The target was the acyl carrier protein of Nitrosomonas marina.

Target sequence: MSANKVVKGILSEKLGVDRRSIRMESRIGDDLGADSLKYLEIIIALESGLDIRIEDADAEKVVTVRDLLDVVRNEVDLKRQAKAA

Starting binder sequence: MSSEIGRIKLRFLRVIVEYYQREDRSDEELEESKERVLRIAEEEGVDDHEIVDLVLEALDEVAEHEDPREILRRFIDRIQRLFRRFIRRRSR

This is the structural model for those sequences.
């Protein structure tokens, strides 16, 4: 399952938005309606669901779905590489 | 300029949200969460008592209320405002 599908699924579930309305340019706060509490809940759900750790410095910089996906992909890739070692 | 302070802010807010989401919000879990706040403050060099006290107060409110969601949103907004002041001071 792709990181794209997992990210969109958690956004849809936590924010109550239609998965098909989520675009890469969608702003998680302004467009999708996440406040600070919901945003942190999404981050924690992604960490648990993908068994990754999203650094707070990276999480703080996220504005769009694309930003979030980039952070998530990077952490998933790092985990895969560490496992192969 | 704000990246390091933004990271520190999220460390504090994450403690609150993780405690909020626990199945049981016992006195022991509350104490552990408060100890983490104090440890973060020490590790990051945050000596602003207003910020630390507000984070600790938010934890107390989460522990005292069955559904503290709206109150917690207000605390998070207040904490973020204090950090914006902190960021501006550092960027001079």
């Amino acid at each position: 399952m792709s990181a794209n599908k997992v990210v969109k699924g958690i956004l849809s579930e936590k924010l109550g938005v239609d998965r098909r309305s989520i675009r890469m340019e969608s702003r998680i706060g302004d467009d999708l309606g996440a406040d600070s509490l919901k945003y942190l809940e999404i981050i924690i759900a992604l960490e648990s669901g993908l068994d990754i750790r999203i650094e707070d410095a990276d999480a703080e910089k996220v504005v769009t779905v694309r930003d979030l996906l980039d952070v998530v992909r990077n952490e998933v890739d790092l985990k895969r590489q560490a496992k192969a070692a | 300029m704000s990246s390091e302070i933004g990271r520190i802010k999220l460390r504090f807010l994450r403690v609150i949200v993780e405690y909020y989401q626990r199945e049981d919000r016992s006195d022991e879990e509350l104490e552990e969460s408060k100890e983490r706040v104090l440890r973060i403050a020490e590790e990051e060099g945050v000596d602003d008592h207003e910020i630390v006290d507000l984070v600790l107060e938010a934890l107390d409110e989460v522990a005292e209320h069955e559904d503290p969601r709206e109150i917690l949103r207000r605390f998070i907004d207040r904490i973020q405002r204090l950090f914006r002041r902190f960021i501006r001071r550092r960027s001079r």

All structures and binding effects described here were computed, not observed in experiments.

The starting binder, the first template, was altered by mutating arginine 11 to phenylalanine. This arginine, in helix 1, only grazed the target's Asp56. The predicted grip was greatly loosened, and no reliable binding pose emerged. So slight a contact did not explain the loss, though a positive charge may suit this acidic region.

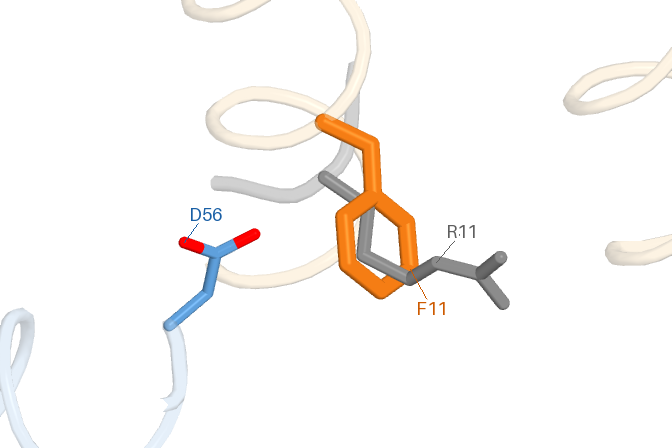
Arginine 11 to phenylalanine near the target's Asp56, with the old side chain gray, the new one orange and target residues blue. Dashes in these pictures mark polar contacts in a single prediction; the description keeps to bonds found in a majority of the models.

The next design changed leucine 13 and arginine 14 to glycine. Leu13 had rested on the target's Leu40, while Arg14 formed salt bridges with its Glu47 and Asp56 and hydrogen-bonded to its Ile54 backbone. The computed verdict was a large loss, with no trustworthy pose. Glycine could supply none of these side-chain contacts and probably also weakened the helix.

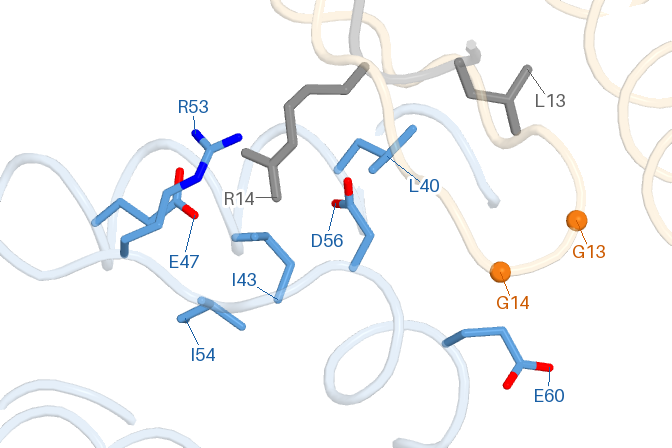
Leucine 13 and arginine 14 to glycine, overlaid on the template's pose near the target's Leu40, Glu47, Ile54 and Asp56.

Leucine 10, which lay against the target's Asp56, Ala59 and Glu60, was mutated to isoleucine. This variant seemed, by prediction, to bind more strongly and became the template. Ile10 touched Asp56 and Glu60 and gained no new partner, so its differently branched shape may simply have fitted better.

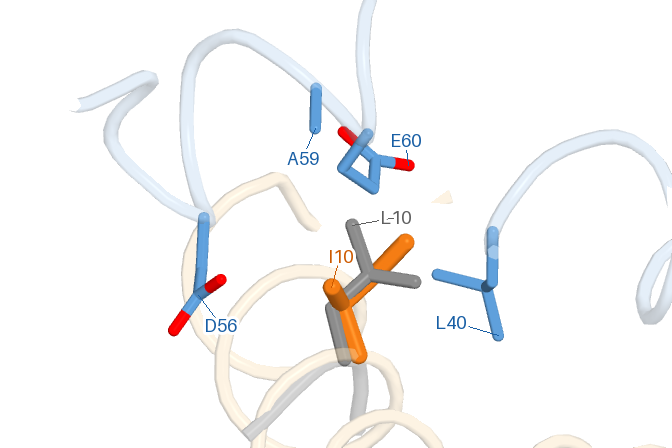
Leucine 10 to isoleucine, with the target's Leu40, Asp56, Ala59 and Glu60.

The binder was then altered by serine 3 to alanine and glutamine 21 to leucine. Ser3 had brushed the target's Glu60 and Lys61, and Gln21 its Glu41 and Ile44. The modelled grip tightened greatly, and both mutations were kept. Ala3 remained marginal, but Leu21 settled against Glu41 and Ile44. This added hydrophobic packing was the likelier cause, although neither mutation was tested alone.

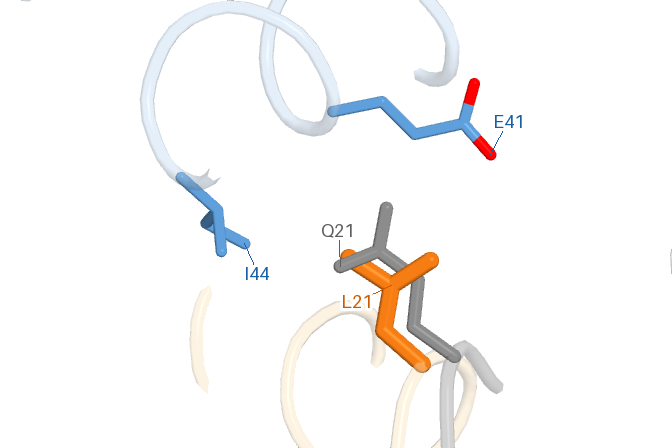
Glutamine 21 to leucine, with the target's Glu41 and Ile44.

Next came isoleucine 10 to methionine and, in helix 4, glutamine 80 to glutamate. In the template, Ile10 contacted the target's Asp56, Ala59 and Glu60, and Gln80 hydrogen-bonded to its Ser36. The prediction was essentially no change, so the template stayed. Glu80 preserved the hydrogen bond, and Met10 additionally reached the target's Tyr39 and Leu40, perhaps at the cost of immobilizing a more flexible side chain.

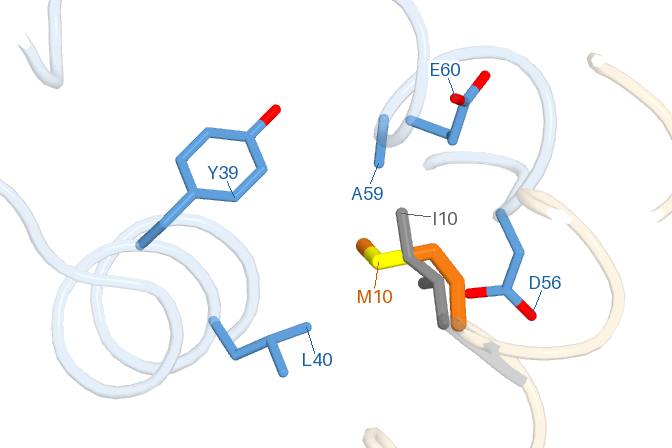
Isoleucine 10 to methionine, with the target's Tyr39, Leu40, Asp56, Ala59 and Glu60.

Another design combined arginine 7 to phenylalanine with leucine 21 to isoleucine. Arg7 had lain on the target's Asp56 and Ala57, and Leu21 on its Glu41 and Ile44. Predicted binding was far weaker than the template's. Phe7 kept the same neighbours without the charge, while Ile21 lost Glu41. The binder's Val17 and Tyr20 picked up Glu41, but Val17 left the target's Leu37 and Gln80 lost its bond to Ser36, suggesting that the binder had shifted unfavorably.

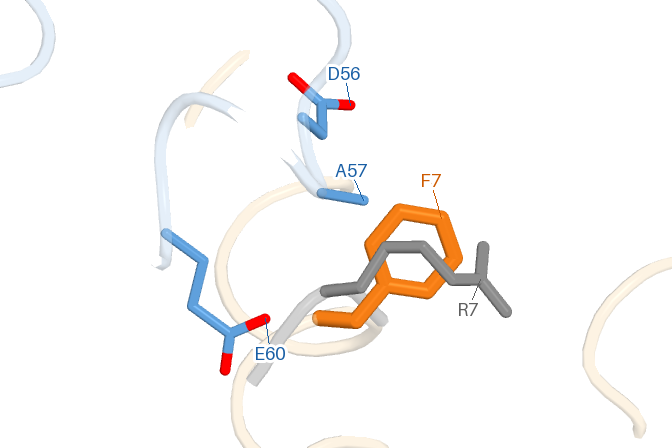
Arginine 7 to phenylalanine, with the target's Asp56, Ala57 and Glu60.

Helix 4 was altered by arginine 69 to asparagine and isoleucine 87 to glycine. Arg69 had touched the target's Leu37 and formed a salt bridge with Glu41, but sat near the positive Lys38; Ile87 had no steady contact. The predicted grip tightened, and this design became the template. Asn69 only skimmed Leu37. Relief of repulsion may have outweighed the lost bridge, but the binder's Arg73 now lay near Lys38, so the explanation remained uncertain.

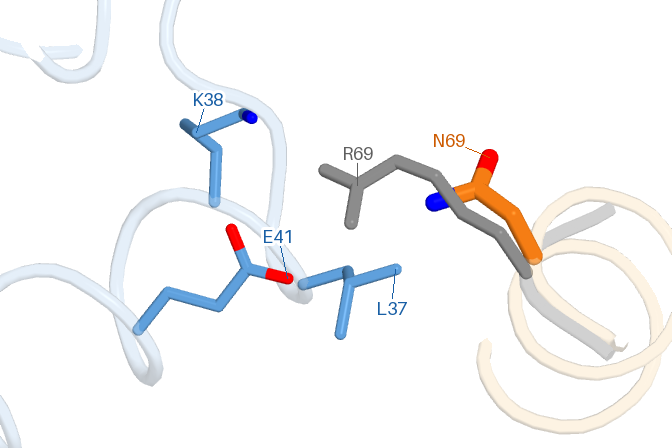
Arginine 69 to asparagine, with the target's Leu37, Lys38 and Glu41.

Arginine 14 to leucine was paired with isoleucine 76 to leucine. Arg14 had held the target's Glu47, Asp56 and Ile54 backbone, while Ile76 leaned on its Leu37. The computed result was a large loss, without a dependable pose. Leucine suits helices well but offers neither charge nor side-chain hydrogen bonds, making position 14 the likelier cause.

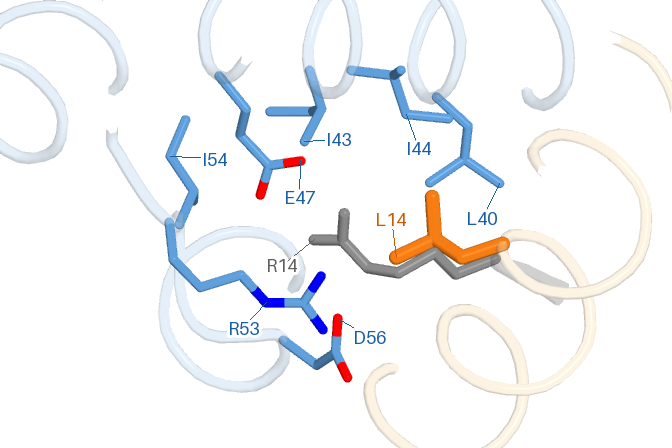
Arginine 14 to leucine, overlaid on the template's pose near the target's Glu47, Arg53, Ile54 and Asp56.

The following design carried arginine 7 to tryptophan and valine 17 to methionine. Arg7 had contacted the target's Asp56 and Ala57, and Val17 nestled among its Leu37, Leu40 and Ile44. This variant appeared to bind far less strongly in the prediction, and its placement was uncertain. Lost charge beside Asp56 or crowding of the hydrophobic patch could each have been responsible.

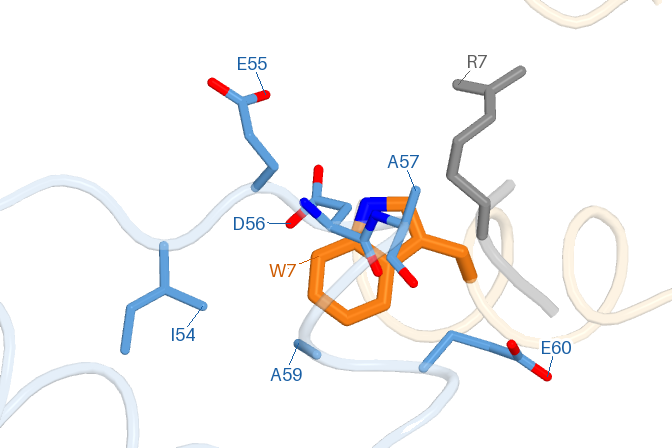
Arginine 7 to tryptophan, overlaid on the template's pose near the target's Asp56, Ala57 and Glu60.

The binder was next altered by isoleucine 16 to leucine, isoleucine 40 to alanine and glutamine 80 to glutamate. Neither isoleucine, in helices 1 and 2 respectively, steadily touched the target; Gln80 bonded to its Ser36. The modelled grip tightened, and all three mutations entered the template. Glu80 kept that bond, and the other two still made no steady contact. Since Glu80 had earlier appeared in a neutral design, changes within the binder's own fold may have contributed, but the contacts could not settle this.

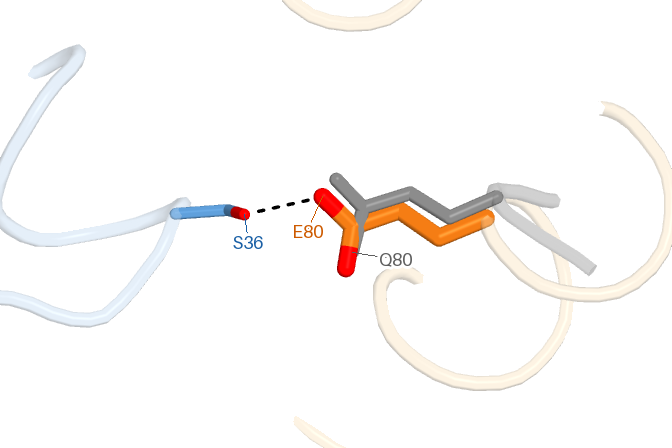
Glutamine 80 to glutamate, with the target's Ser36.

Arginine 7 to tryptophan then returned, alongside valine 17 to isoleucine and isoleucine 76 to phenylalanine. Arg7 had rested on the target's Asp56 and Ala57, Val17 on its Leu37, Leu40 and Ile44, and Ile76 on Leu37. The binding prediction was a large loss, and no convincing pose was found. All three replacements were bulkier, so crowding was plausible, as was the loss of Arg7's charge.

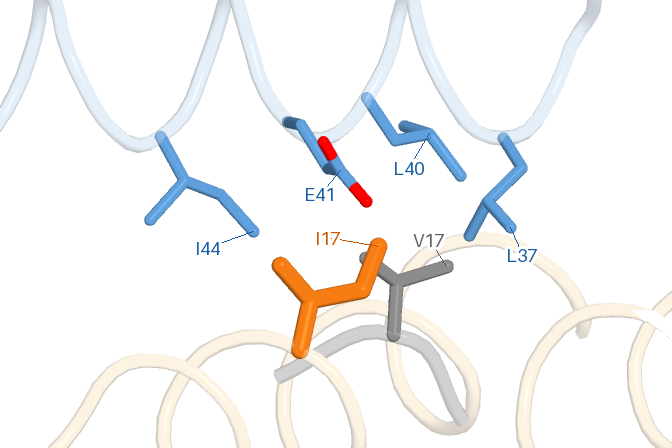
Valine 17 to isoleucine, with the target's Leu37, Leu40, Glu41 and Ile44.

Serine 2 to threonine was combined with arginine 14 to leucine. Ser2, in a loop, scarcely reached the target's Glu60, whereas Arg14 engaged its Glu47, Asp56 and Ile54. The variant was predicted to bind far more weakly and had no reliable pose. With its companion mutation so mild and peripheral, this pointed strongly to the loss of Arg14.

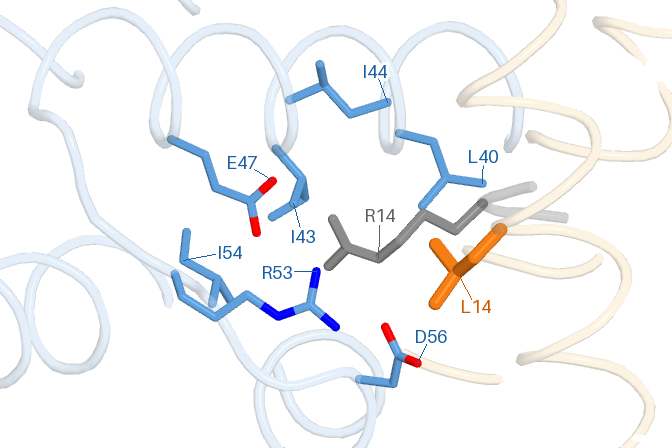
Arginine 14 to leucine, overlaid on the template's pose near the target's Ile44, Glu47, Ile54 and Asp56.

A single mutation, isoleucine 10 to histidine, replaced the residue lying on the target's Asp56, Ala59 and Glu60. The expected grip loosened. His10 retained Asp56 and Ala59 but traded Glu60 for the target's Leu40. A rigid, polar ring probably suited this partly hydrophobic site less well than the aliphatic side chains had.

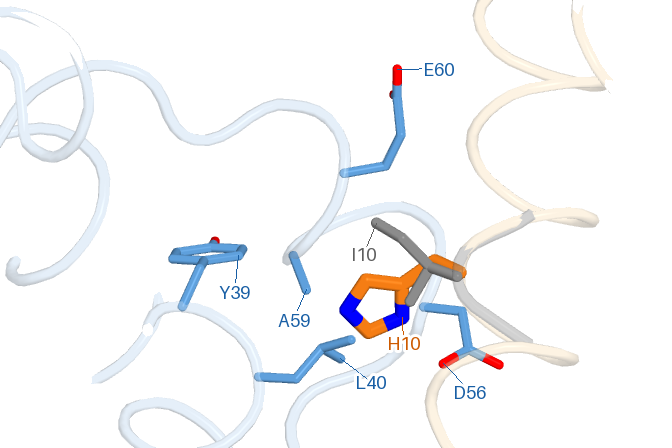
Isoleucine 10 to histidine, with the target's Tyr39, Leu40, Asp56, Ala59 and Glu60.

Arginine 14 to isoleucine, leucine 21 to phenylalanine and isoleucine 76 to methionine came together. Arg14 had bound the target's Glu47, Asp56 and Ile54, Leu21 had covered its Glu41 and Ile44, and Ile76 had touched Leu37. The computed verdict was a large loss, with no credible pose. Removing Arg14's polar contacts may have sufficed, so little could be concluded about the other two mutations.

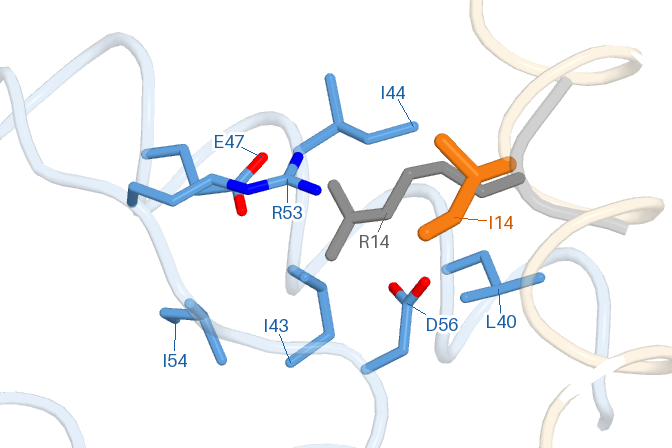
Arginine 14 to isoleucine, overlaid on the template's pose near the target's Glu47, Arg53, Ile54 and Asp56.

Leucine 13 to tyrosine accompanied asparagine 69 to glutamine. Leu13 had sat on the target's Leu40, and Asn69 had grazed its Leu37. Binding seemed weaker than the template's in the prediction. Tyr13 touched both Leu40 and Ser36, while Gln69 brushed Leu37, Lys38 and Glu41. The binder's Arg14 also gained contact with Leu40, and Val17 with Glu41. These extra contacts may have reflected a strained fit around the larger tyrosine.

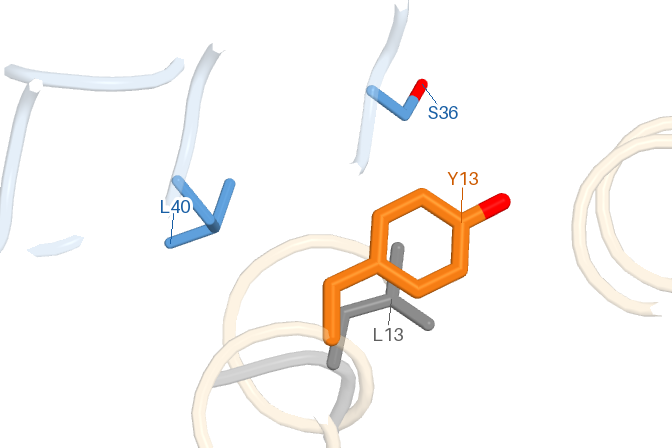
Leucine 13 to tyrosine, with the target's Ser36 and Leu40.

The binder's helix 2 was altered by aspartate 27 to glutamate and valine 37 to isoleucine, neither position having steady contact with the target. The predicted grip stayed about as it was, and the template was retained. The new residues made no steady contact either, consistent with conservative mutations away from the interface.

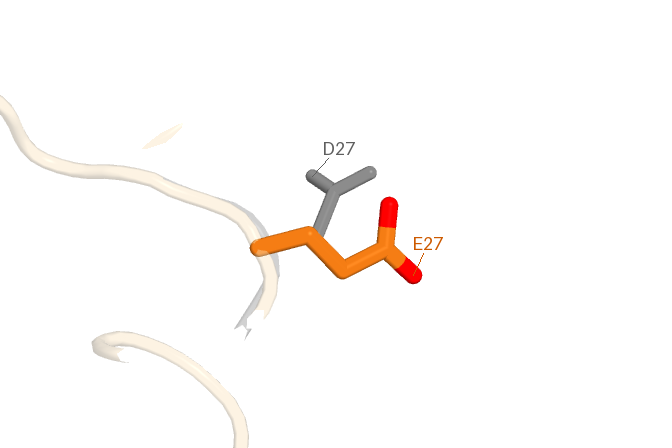
Aspartate 27 to glutamate, with no target residue close enough to be drawn.

The best design was therefore the template carrying Ala3, Ile10, Leu16, Leu21, Ala40, Asn69, Glu80 and Gly87. It had a confidently modelled interface and was predicted to bind far better than the starting binder.

Final binder sequence: MSAEIGRIKIRFLRVLVEYYLREDRSDEELEESKERVLRAAEEEGVDDHEIVDLVLEALDEVAEHEDPNEILRRFIDRIERLFRRFGRRRSR

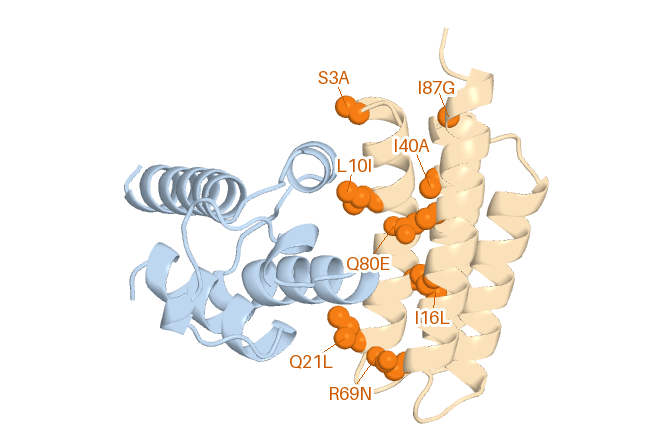
The whole final complex, with the target pale blue, the binder pale orange and side chains differing from the start as orange spheres.

For this target, the predictions favored a binder presenting hydrophobic and charged groups from helices 1 and 4. Binder Leu13, Val17, Tyr20, Leu21, Leu72 and Ile76 covered the hydrophobic patch formed by the target's Leu37, Leu40 and Ile44. Binder position 10 preferred an aliphatic side chain, with isoleucine ahead of leucine and histidine. The clearest polar requirement was binder Arg14, reaching the target's Glu47, Asp56 and Ile54 backbone; every design without it fared far worse. Binder Arg73 paired with the target's Asp35, and either glutamine or glutamate at position 80 could bond to its Ser36, while position 69 did not need its salt bridge.

The predictions argued against aromatic replacements for the binder's Arg7 and Arg11 near the target's Asp56, and against larger side chains at binder positions 13, 17 and 76. Of these warnings, only the one for Arg11 rested on a mutation tested alone.